# Nanobody variants against a Nitrospira STAS/SEC14 domain protein

The target is a STAS/SEC14 domain-containing protein from Nitrospira.

Target sequence: MPNNYAVLNDGSVVVELWTGQVTHDELLAHERLHLSDPSVKAGASVLVDAERAHFGTTIEEIKEITDLYGQIIGKLKVGRMALLVNKETYERALVFLKAVEGYGVKVIVFNSPDIACTWLGLDVNVARAQLQALQAQSAQGDFAPAIS

Starting nanobody, numbered sequentially rather than by an antibody scheme: EVQLVESGGGVVQPGRSLRLSCAASGFTISDYGMHWVRQAPGKGLEWIGNILAGGTTNYNPSLKSLVTISRDDSTNTLYLQMNSLRAEDTAIYYCARGFDDDDDEPGFLGTLMYWGKGTLVTVSS

Structure prediction before any mutation:
């Protein structure tokens, strides 16, 4: 499994952490892995903590990511996605969420994990522990999936 | 820091009225679109309505006759008046701030960025 996400509740929940500089190619590779991950169930709830990330993805490059969602045959491995993003990322997050709405993916931006977890039906203490574990893995790994 | 704090929730009998408040800090409430959203147990989020920076209100058509949104700029507070409450109105009620006033699609929750912690309203006999 990539260092930047964990699969919980027998595949019905995914928790992701992004920190530092993240290139478009890294984000695109992650989306390909997540959308094809056999451990993730169709319609999974996804919590994304990207408050401390700086994405290099441009507005035009977002279409390349959202096109992956449109290319999936069968049920997508994401149903609800809660995004925790900073001001720099917010407008790109808007382009993303508007584009994937038509594929049946409901994306909402939140300013705290408490509300996001309530919406996803996820125990916030479990989510916080998992984000802390992912953060510890990112700090240790020189060759972990790039979160920079 | 942008903060939104809802209050006024609680247990209320069917047929009664309730007014919820949302105290805003870190920004001037009249500069932004302000929204009310609710989540009933086991349901998704349901947009109730908004009040735009210019004072125009928009409502979910299914709730329009039951709710009124207002704000008090002098106290930086948003209000939701609910009337003739029913058991199906049991929910956590959130206030939220839009990114700005150029939201092209009323009721589209994806453009909300700042949310309060919510206040629980239980309609029970």
């Amino acid at each position: 499994m990539p260092n930047n996400y964990a699969v919980l509740n027998d595949g019905s929940v995914v928790v992701e952490l992004w920190t530092g500089q993240v290139t478009h190619d890294e984000l695109l590779a992650h989306e390909r892995l997540h959308l094809s991950d056999p451990s993730v169930k169709a319609g999974a709830s996804v919590l994304v903590d990207a408050e401390r990330a700086h994405f290099g993805t441009t507005i035009e490059e977002i279409k390349e990511i959202t096109d992956l969602y449109g290319q999936i045959i069968g049920k997508l491995k994401v149903g609800r996605m809660a995004l925790l993003v900073n001001k720099e990322t917010y407008e790109r997050a808007l382009v993303f969420l508007k584009a994937v709405e038509g594929y049946g993916v409901k994306v909402i931006v939140f300013n705290s994990p408490d509300i996001a977890c309530t919406w996803l039906g996820l125990d916030v203490n479990v989510a916080r522990a998992q984000l802390q574990a992912l953060q510890a893995q990112s700090a240790q790994g020189d060759f972990a999936p790039a979160i920079s | 820091e942008v903060q939104l704090v809802e209050s006024g929730g609680g247990v209320v009998q069917p047929g009664r009225s309730l007014r919820l408040s949302c105290a805003a800090s870190g920004f001037t409430i009249s500069d932004y679109g302000m929204h009310w959203v609710r989540q009933a147990p086991g349901k998704g989020l349901e947009w109730i309505g908004n009040i735009l920076a210019g004072g125009t209100t928009n409502y979910n058509p299914s709730l329009k006759s039951l709710v009124t949104i207002s704000r008090d700029d002098s106290t930086n507070t948003l209000y939701l008046q609910m009337n003739s409450l029913r058991a199906e109105d049991t929910a956590i009620y959130y206030c939220a701030r839009g990114f700005d006033d150029d939201d092209d699609e009323p009721g589209f929750l994806g453009t909300l960025m700042y949310w309060g912690k919510g206040t629980l309203v239980t309609v029970s006999s």

All structures and binding outcomes here are computed predictions, not measurements.

## CDR3 along the target's helical face

Binder F108, in CDR3, rests against target L97, K98 and E101. What does F108W do?

Prediction: The variant is a poorer predicted binder than the starting design, which remains the parent. It cannot be placed reliably on the target, so a poor fit for the larger ring is only a guess.

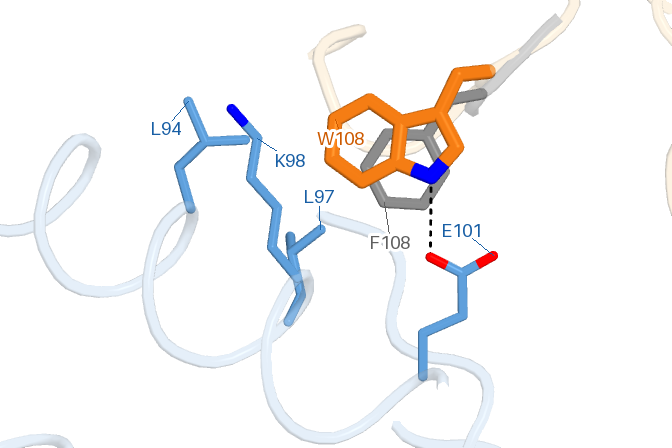
F108W beside target L94, L97, K98 and E101, with the old side chain in gray, the new one in orange and target residues in blue. Only one of the repeated predictions is pictured each time, with dashes for its possible hydrogen bonds; some don't hold up in repeat predictions, and the text doesn't count them.

Binder M113, also in CDR3, lies against target Y90 and V109. How does M113F fare?

Prediction: Computed binding goes up, and M113F is carried forward. The phenylalanine keeps both partners and reaches target K87, while binder L45 gains contact with target F110. A broad, rigid ring probably fills this space between helix and strand better than flexible methionine.

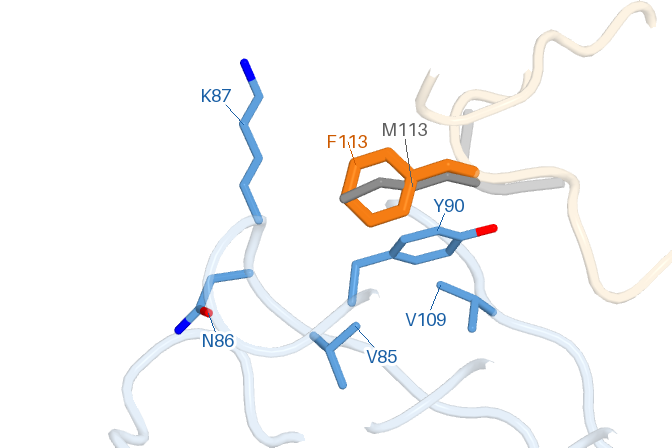
M113F among target V85, N86, K87, Y90 and V109.

The parent's F113 now touches target K87, Y90 and V109. What follows from F113V?

Prediction: The variant is far inferior by the score, and F113 stays. No dependable binding arrangement emerges. Valine is hydrophobic too, but its short, branched side chain probably cannot span the same surface.

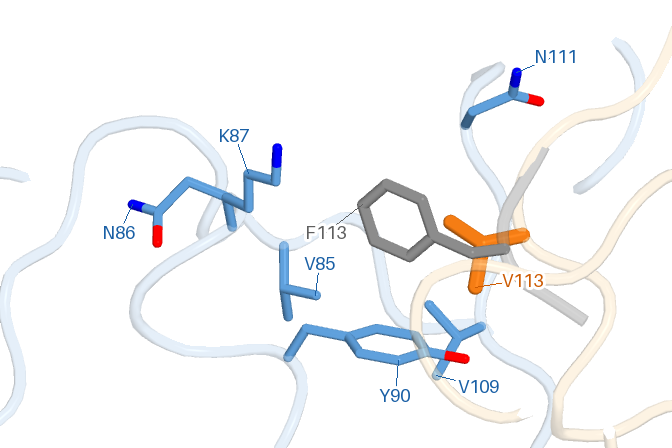
F113V with target K87, Y90, V109 and N111 nearby.

In CDR3, T111 touches target L94 and hydrogen-bonds through its backbone to target Y90, while L112 only grazes target V109. What happens with T111F and L112I together?

Prediction: The pair underperforms in silico and is dropped. F111 keeps the old interactions and adds target K98, and I112 brushes target Y90 and V109. Binder D100 also no longer sits near the like-charged target E91. These changes look harmless or helpful, so they do not explain the loss, and neither substitution can be singled out.

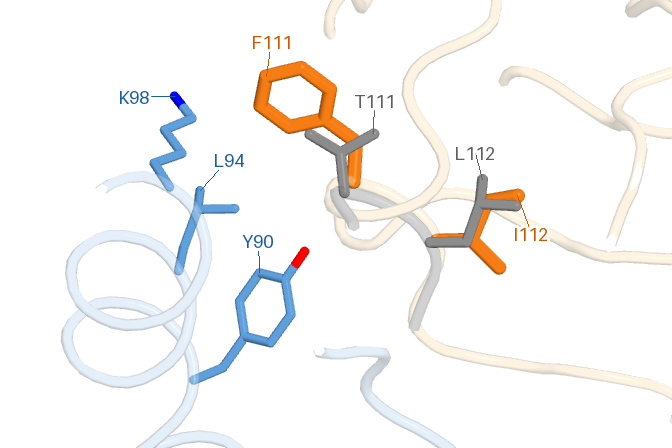
T111F and L112I with target Y90, L94 and K98.

Binder G33, in CDR1, has no lasting target contact, whereas F113 meets target K87, Y90 and V109. How does G33S with F113M compare with the parent?

Prediction: Computed binding goes down, and the parent stands. M113 gains a backbone-to-backbone hydrogen bond with target N111 but loses K87. Binder F99 trades target K87 for L94, binder L45 leaves target F110, and binder D100 parts from target E91. Removing the ring is the likely cause, given the earlier M113F result, though G33S may contribute.

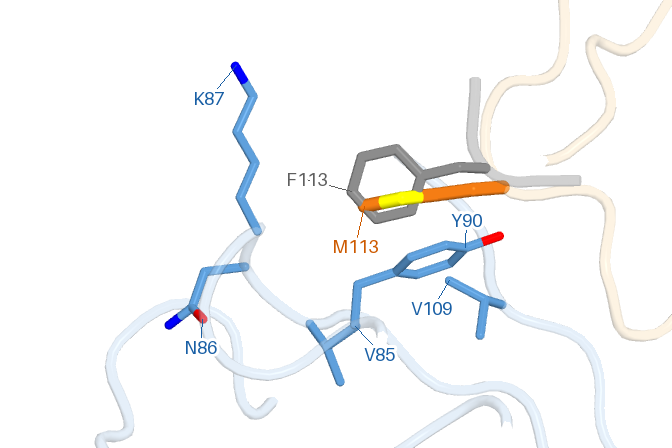
F113M among target V85, N86, K87, Y90 and V109.

## The side chains facing target K87, Y90, L97 and K98

In the current parent, F108 leans on target L97 and K98. What is the effect of F108L?

Prediction: This is a much poorer predicted binder, and it is set aside. Its position on the target is uncertain. Leucine preserves hydrophobicity, so the loss suggests that a flat ring matters against L97 and the hydrocarbon stem of K98.

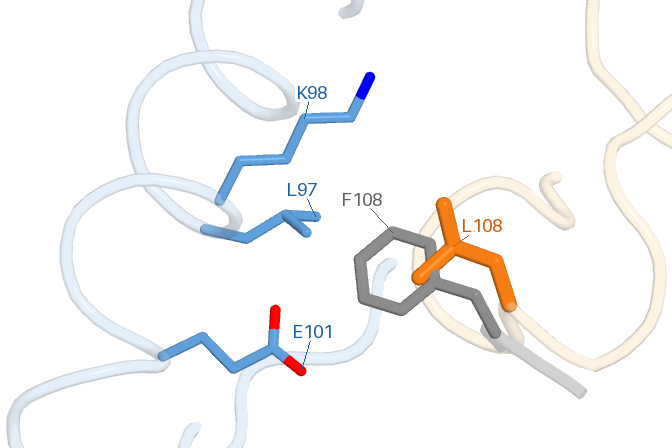
F108L next to target L97, K98 and E101.

Two other CDR3 residues meet the target: F99 at K87 and Y90, and L109 at the strand residue I108. What do F99L and L109V do together?

Prediction: Computed binding falls sharply, and neither is kept. The modelled complex is too uncertain to yield contacts. Both side chains shrink, which may loosen the fit at helix and strand, but their effects cannot be separated.

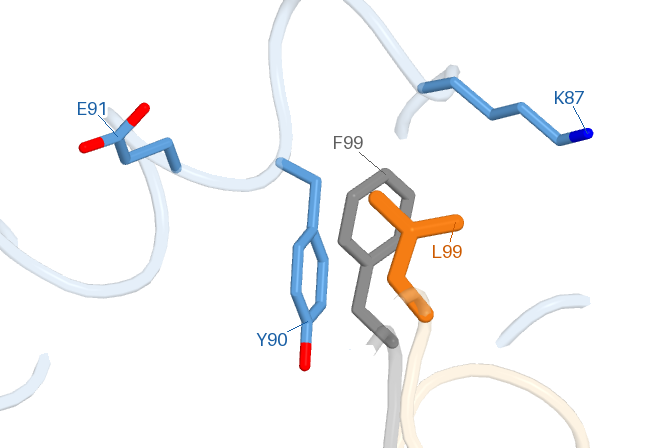
F99L next to target K87, Y90 and E91.

With binder F99 still lying against target K87 and Y90, how does F99E alone perform?

Prediction: It underperforms heavily in silico, so F99 remains. There is no reliable placement to inspect. Glutamate could in principle pair with K87, but it gives up the ring's packing surface and brings a negative charge near target E91, either of which may be costly.

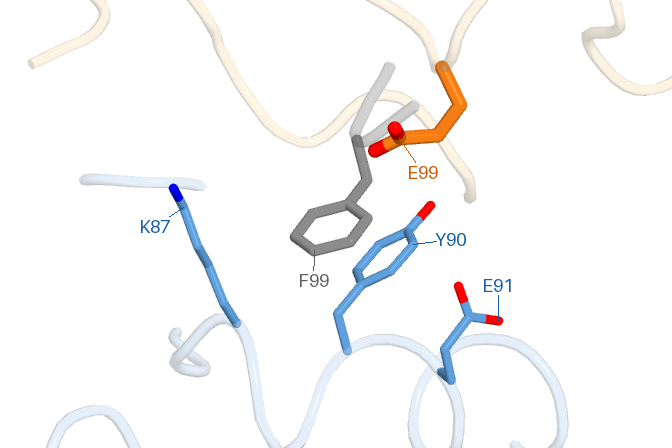
F99E laid onto the parent's pose, with target K87, Y90 and E91.

Binder F108 contacts target L97 and K98, and binder L112 skims target V109. What comes of combining F108Y with L112I?

Prediction: The variant is superior by the score, and both substitutions enter the parent. Y108 keeps the same partners, while I112 lightly touches target Y90 as well as V109. Tyrosine retains the ring and adds a hydroxyl that may suit the charged surroundings. The contacts change little, however, and neither substitution can take sole credit.

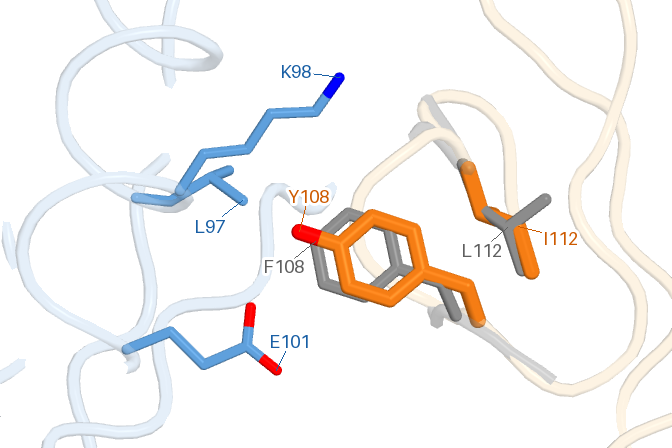
F108Y and L112I with target L97, K98 and E101.

The parent's Y108 sits against target L97 and K98. Where does Y108L lead?

Prediction: Computed binding drops steeply, and Y108 is retained. As with F108L, no trustworthy complex is obtained. The same result in two parents strengthens the inference that this position needs an aromatic ring.

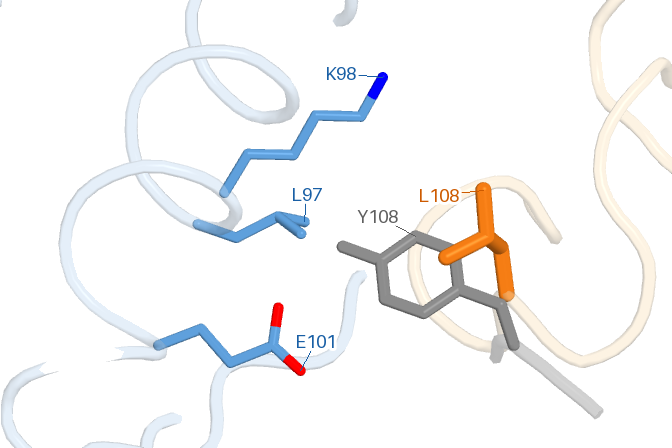
Y108L beside target L97, K98 and E101.

## Around the CDR3 glycines

Binder G98, near the start of CDR3, makes no consistent contact with the target. What does G98T do?

Prediction: The variant outperforms the parent in silico and takes its place. T98 has no steady target partner either, so contacts do not explain the gain. Threonine restricts the backbone more than glycine does and might help hold the loop in a suitable shape.

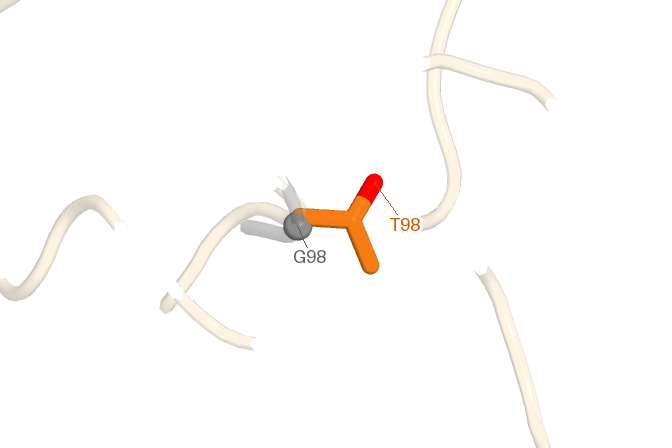
G98T, with no target residue close enough to be drawn.

Binder G110 makes only glancing contact with target Y90, L94 and L97. How does G110F fare?

Prediction: The result is a far poorer predicted binder, and G110 stays. The variant finds no convincing position on the target. Light contact need not mean spare room: glycine may let the loop run close to the helix, or adopt a turn that other residues resist.

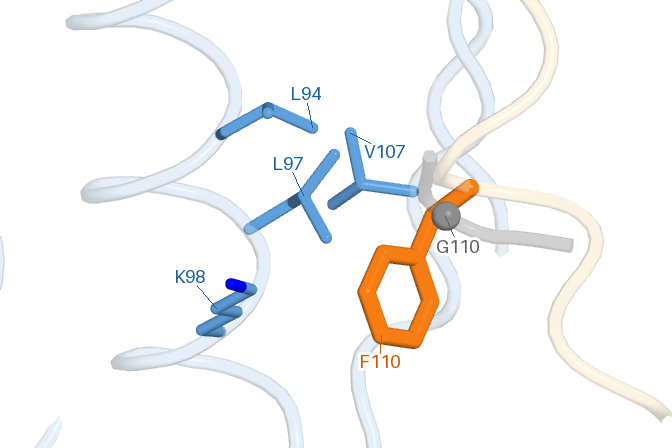
G110F among target L94, L97, K98 and V107.

Binder L109 rests on target I108, and the adjacent G110 skirts target Y90, L94 and L97. What happens with L109W plus G110I?

Prediction: By the score, this variant is greatly inferior, and it is discarded. W109 still meets target I108, I110 presses against target L97 and K98, and binder Y114 gains a hydrogen bond to target K87. These contacts do not account for the drop. Losing glycine may distort the loop, consistent with G110F, but the bulky tryptophan could share the blame.

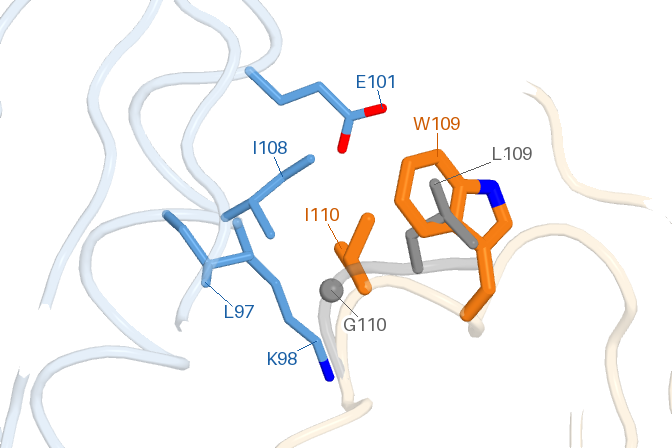
L109W and G110I with target L97, K98, E101 and I108.

## The CDR3 tyrosines and their neighbours

In the present parent, Y108 lies along target K98 and hydrogen-bonds to target E101. What is the outcome of Y108W?

Prediction: Computed binding decreases, so tyrosine stays. W108 also hydrogen-bonds to E101 and spreads across target L94, L97, K98 and E101, yet the wider contact brings no benefit. Taken with F108W, this suggests that a single ring suits the site better than the larger indole.

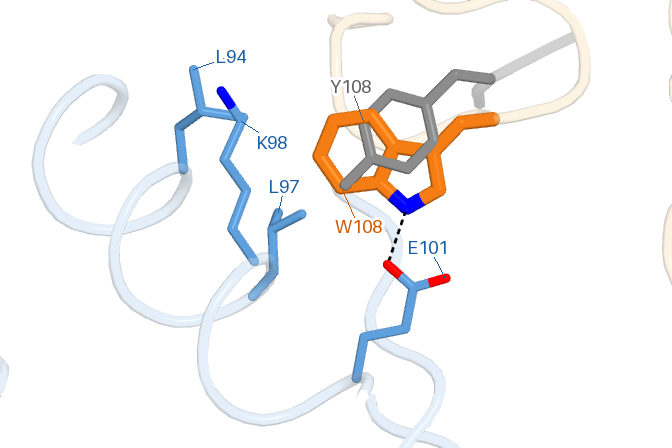
Y108W beside target L94, L97, K98 and E101.

Binder Y114, at the end of CDR3, is in faint contact with target K87 and N111. How does Y114F compare?

Prediction: It underperforms the parent in silico and is not adopted. F114 settles more firmly against K87, but the neighbouring framework residue W115 loses contact with target I108. Removing the hydroxyl may shift this segment at the expense of its fit along the strand.

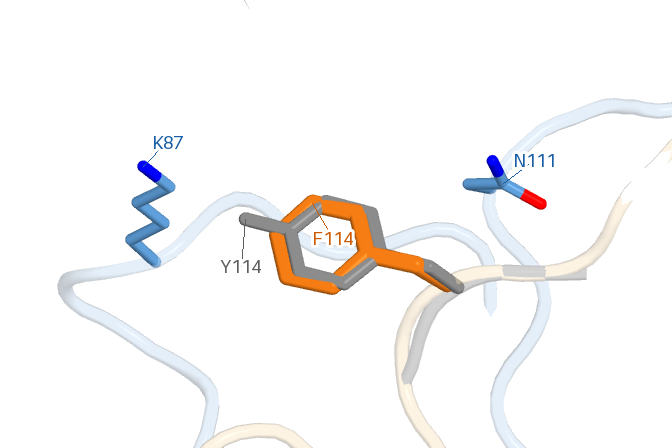
Y114F near target K87 and N111.

Binder F113 is seated against target K87, Y90 and V109, while Y114 just reaches target K87 and N111. What do F113S and Y114W produce together?

Prediction: Computed binding goes down by a wide margin, leaving the parent unchanged. No clear binding geometry is found. Small, polar serine probably fails to fill the space left by the ring, echoing F113V, although the effect of Y114W is not isolated.

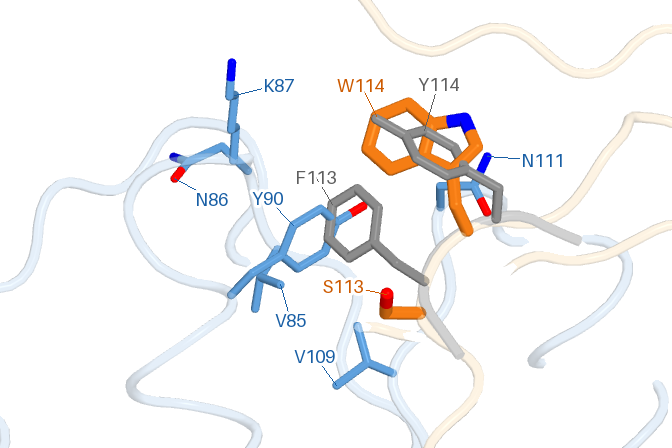
F113S and Y114W with target K87, Y90, V109 and N111.

The parent's I112 has only marginal contact with target V109. What does I112V change?

Prediction: The variant is inferior by the score, and I112 is kept. V112 grazes target Y90 and V109. Farther away, framework Q39 exchanges its contact with target W119 for a hydrogen bond to the backbone of target T118. The smaller side chain may alter how the nanobody sits, but the local contacts give no clear reason.

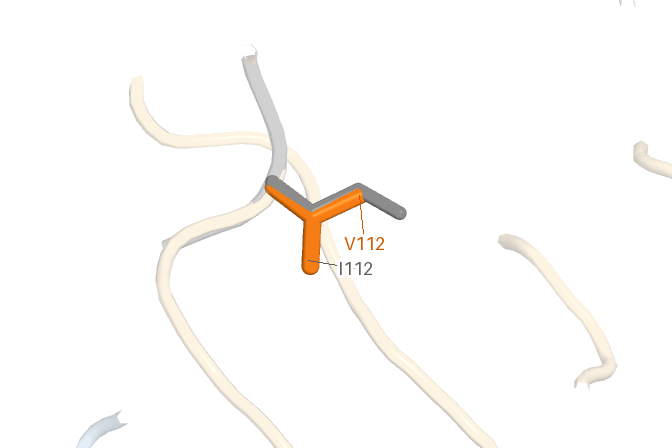
I112V, with no target residue near enough to appear.

## The interface as a whole

The best design carries G98T, F108Y, L112I and M113F. It is a far better predicted binder than the starting nanobody, and its interface is modelled with moderate confidence.

Final sequence: EVQLVESGGGVVQPGRSLRLSCAASGFTISDYGMHWVRQAPGKGLEWIGNILAGGTTNYNPSLKSLVTISRDDSTNTLYLQMNSLRAEDTAIYYCARTFDDDDDEPGYLGTIFYWGKGTLVTVSS

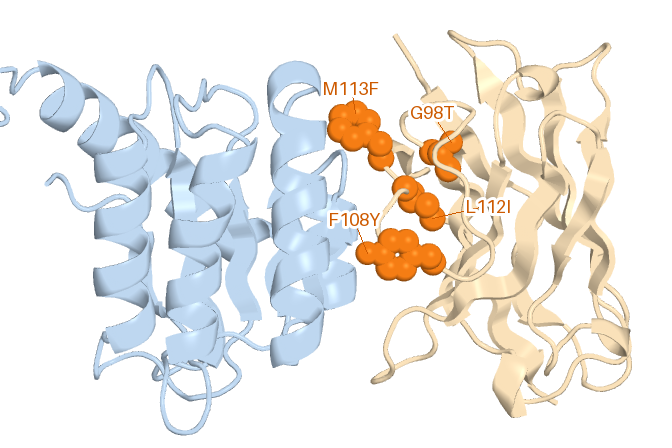
The whole final complex, with the target in pale blue, the binder in pale orange and side chains that differ from the start as orange spheres.

The predictions favor aromatic CDR3 side chains along the target helix. Phenylalanine is the best residue tried at binder position 113, where it bridges target K87, Y90 and V109. Binder F99 shares K87 and Y90, and both variants that replace it fare much worse. Position 108 favors a single aromatic ring against target K98. Tyrosine there, introduced together with I112, also hydrogen-bonds to target E101 in the final model.

Other contacts persist from the start. The backbone of binder T111 hydrogen-bonds to target Y90, and binder L109 meets target I108. Framework W115 covers target I108, F110 and I115 and forms hydrogen bonds with V109 and N111. Framework Q39 and L45 touch target W119, and framework Y94 touches target I115. No variant replaces these framework residues, so their preferences are untested.

At positions with little direct contact, the predictions favor threonine over glycine at 98, glycine at 110, isoleucine over valine at 112, and tyrosine over phenylalanine at 114. They disfavor leucine or tryptophan at 108, small side chains at 113, glutamate at 99 and bulk at 110, even where a larger residue touches more of the target.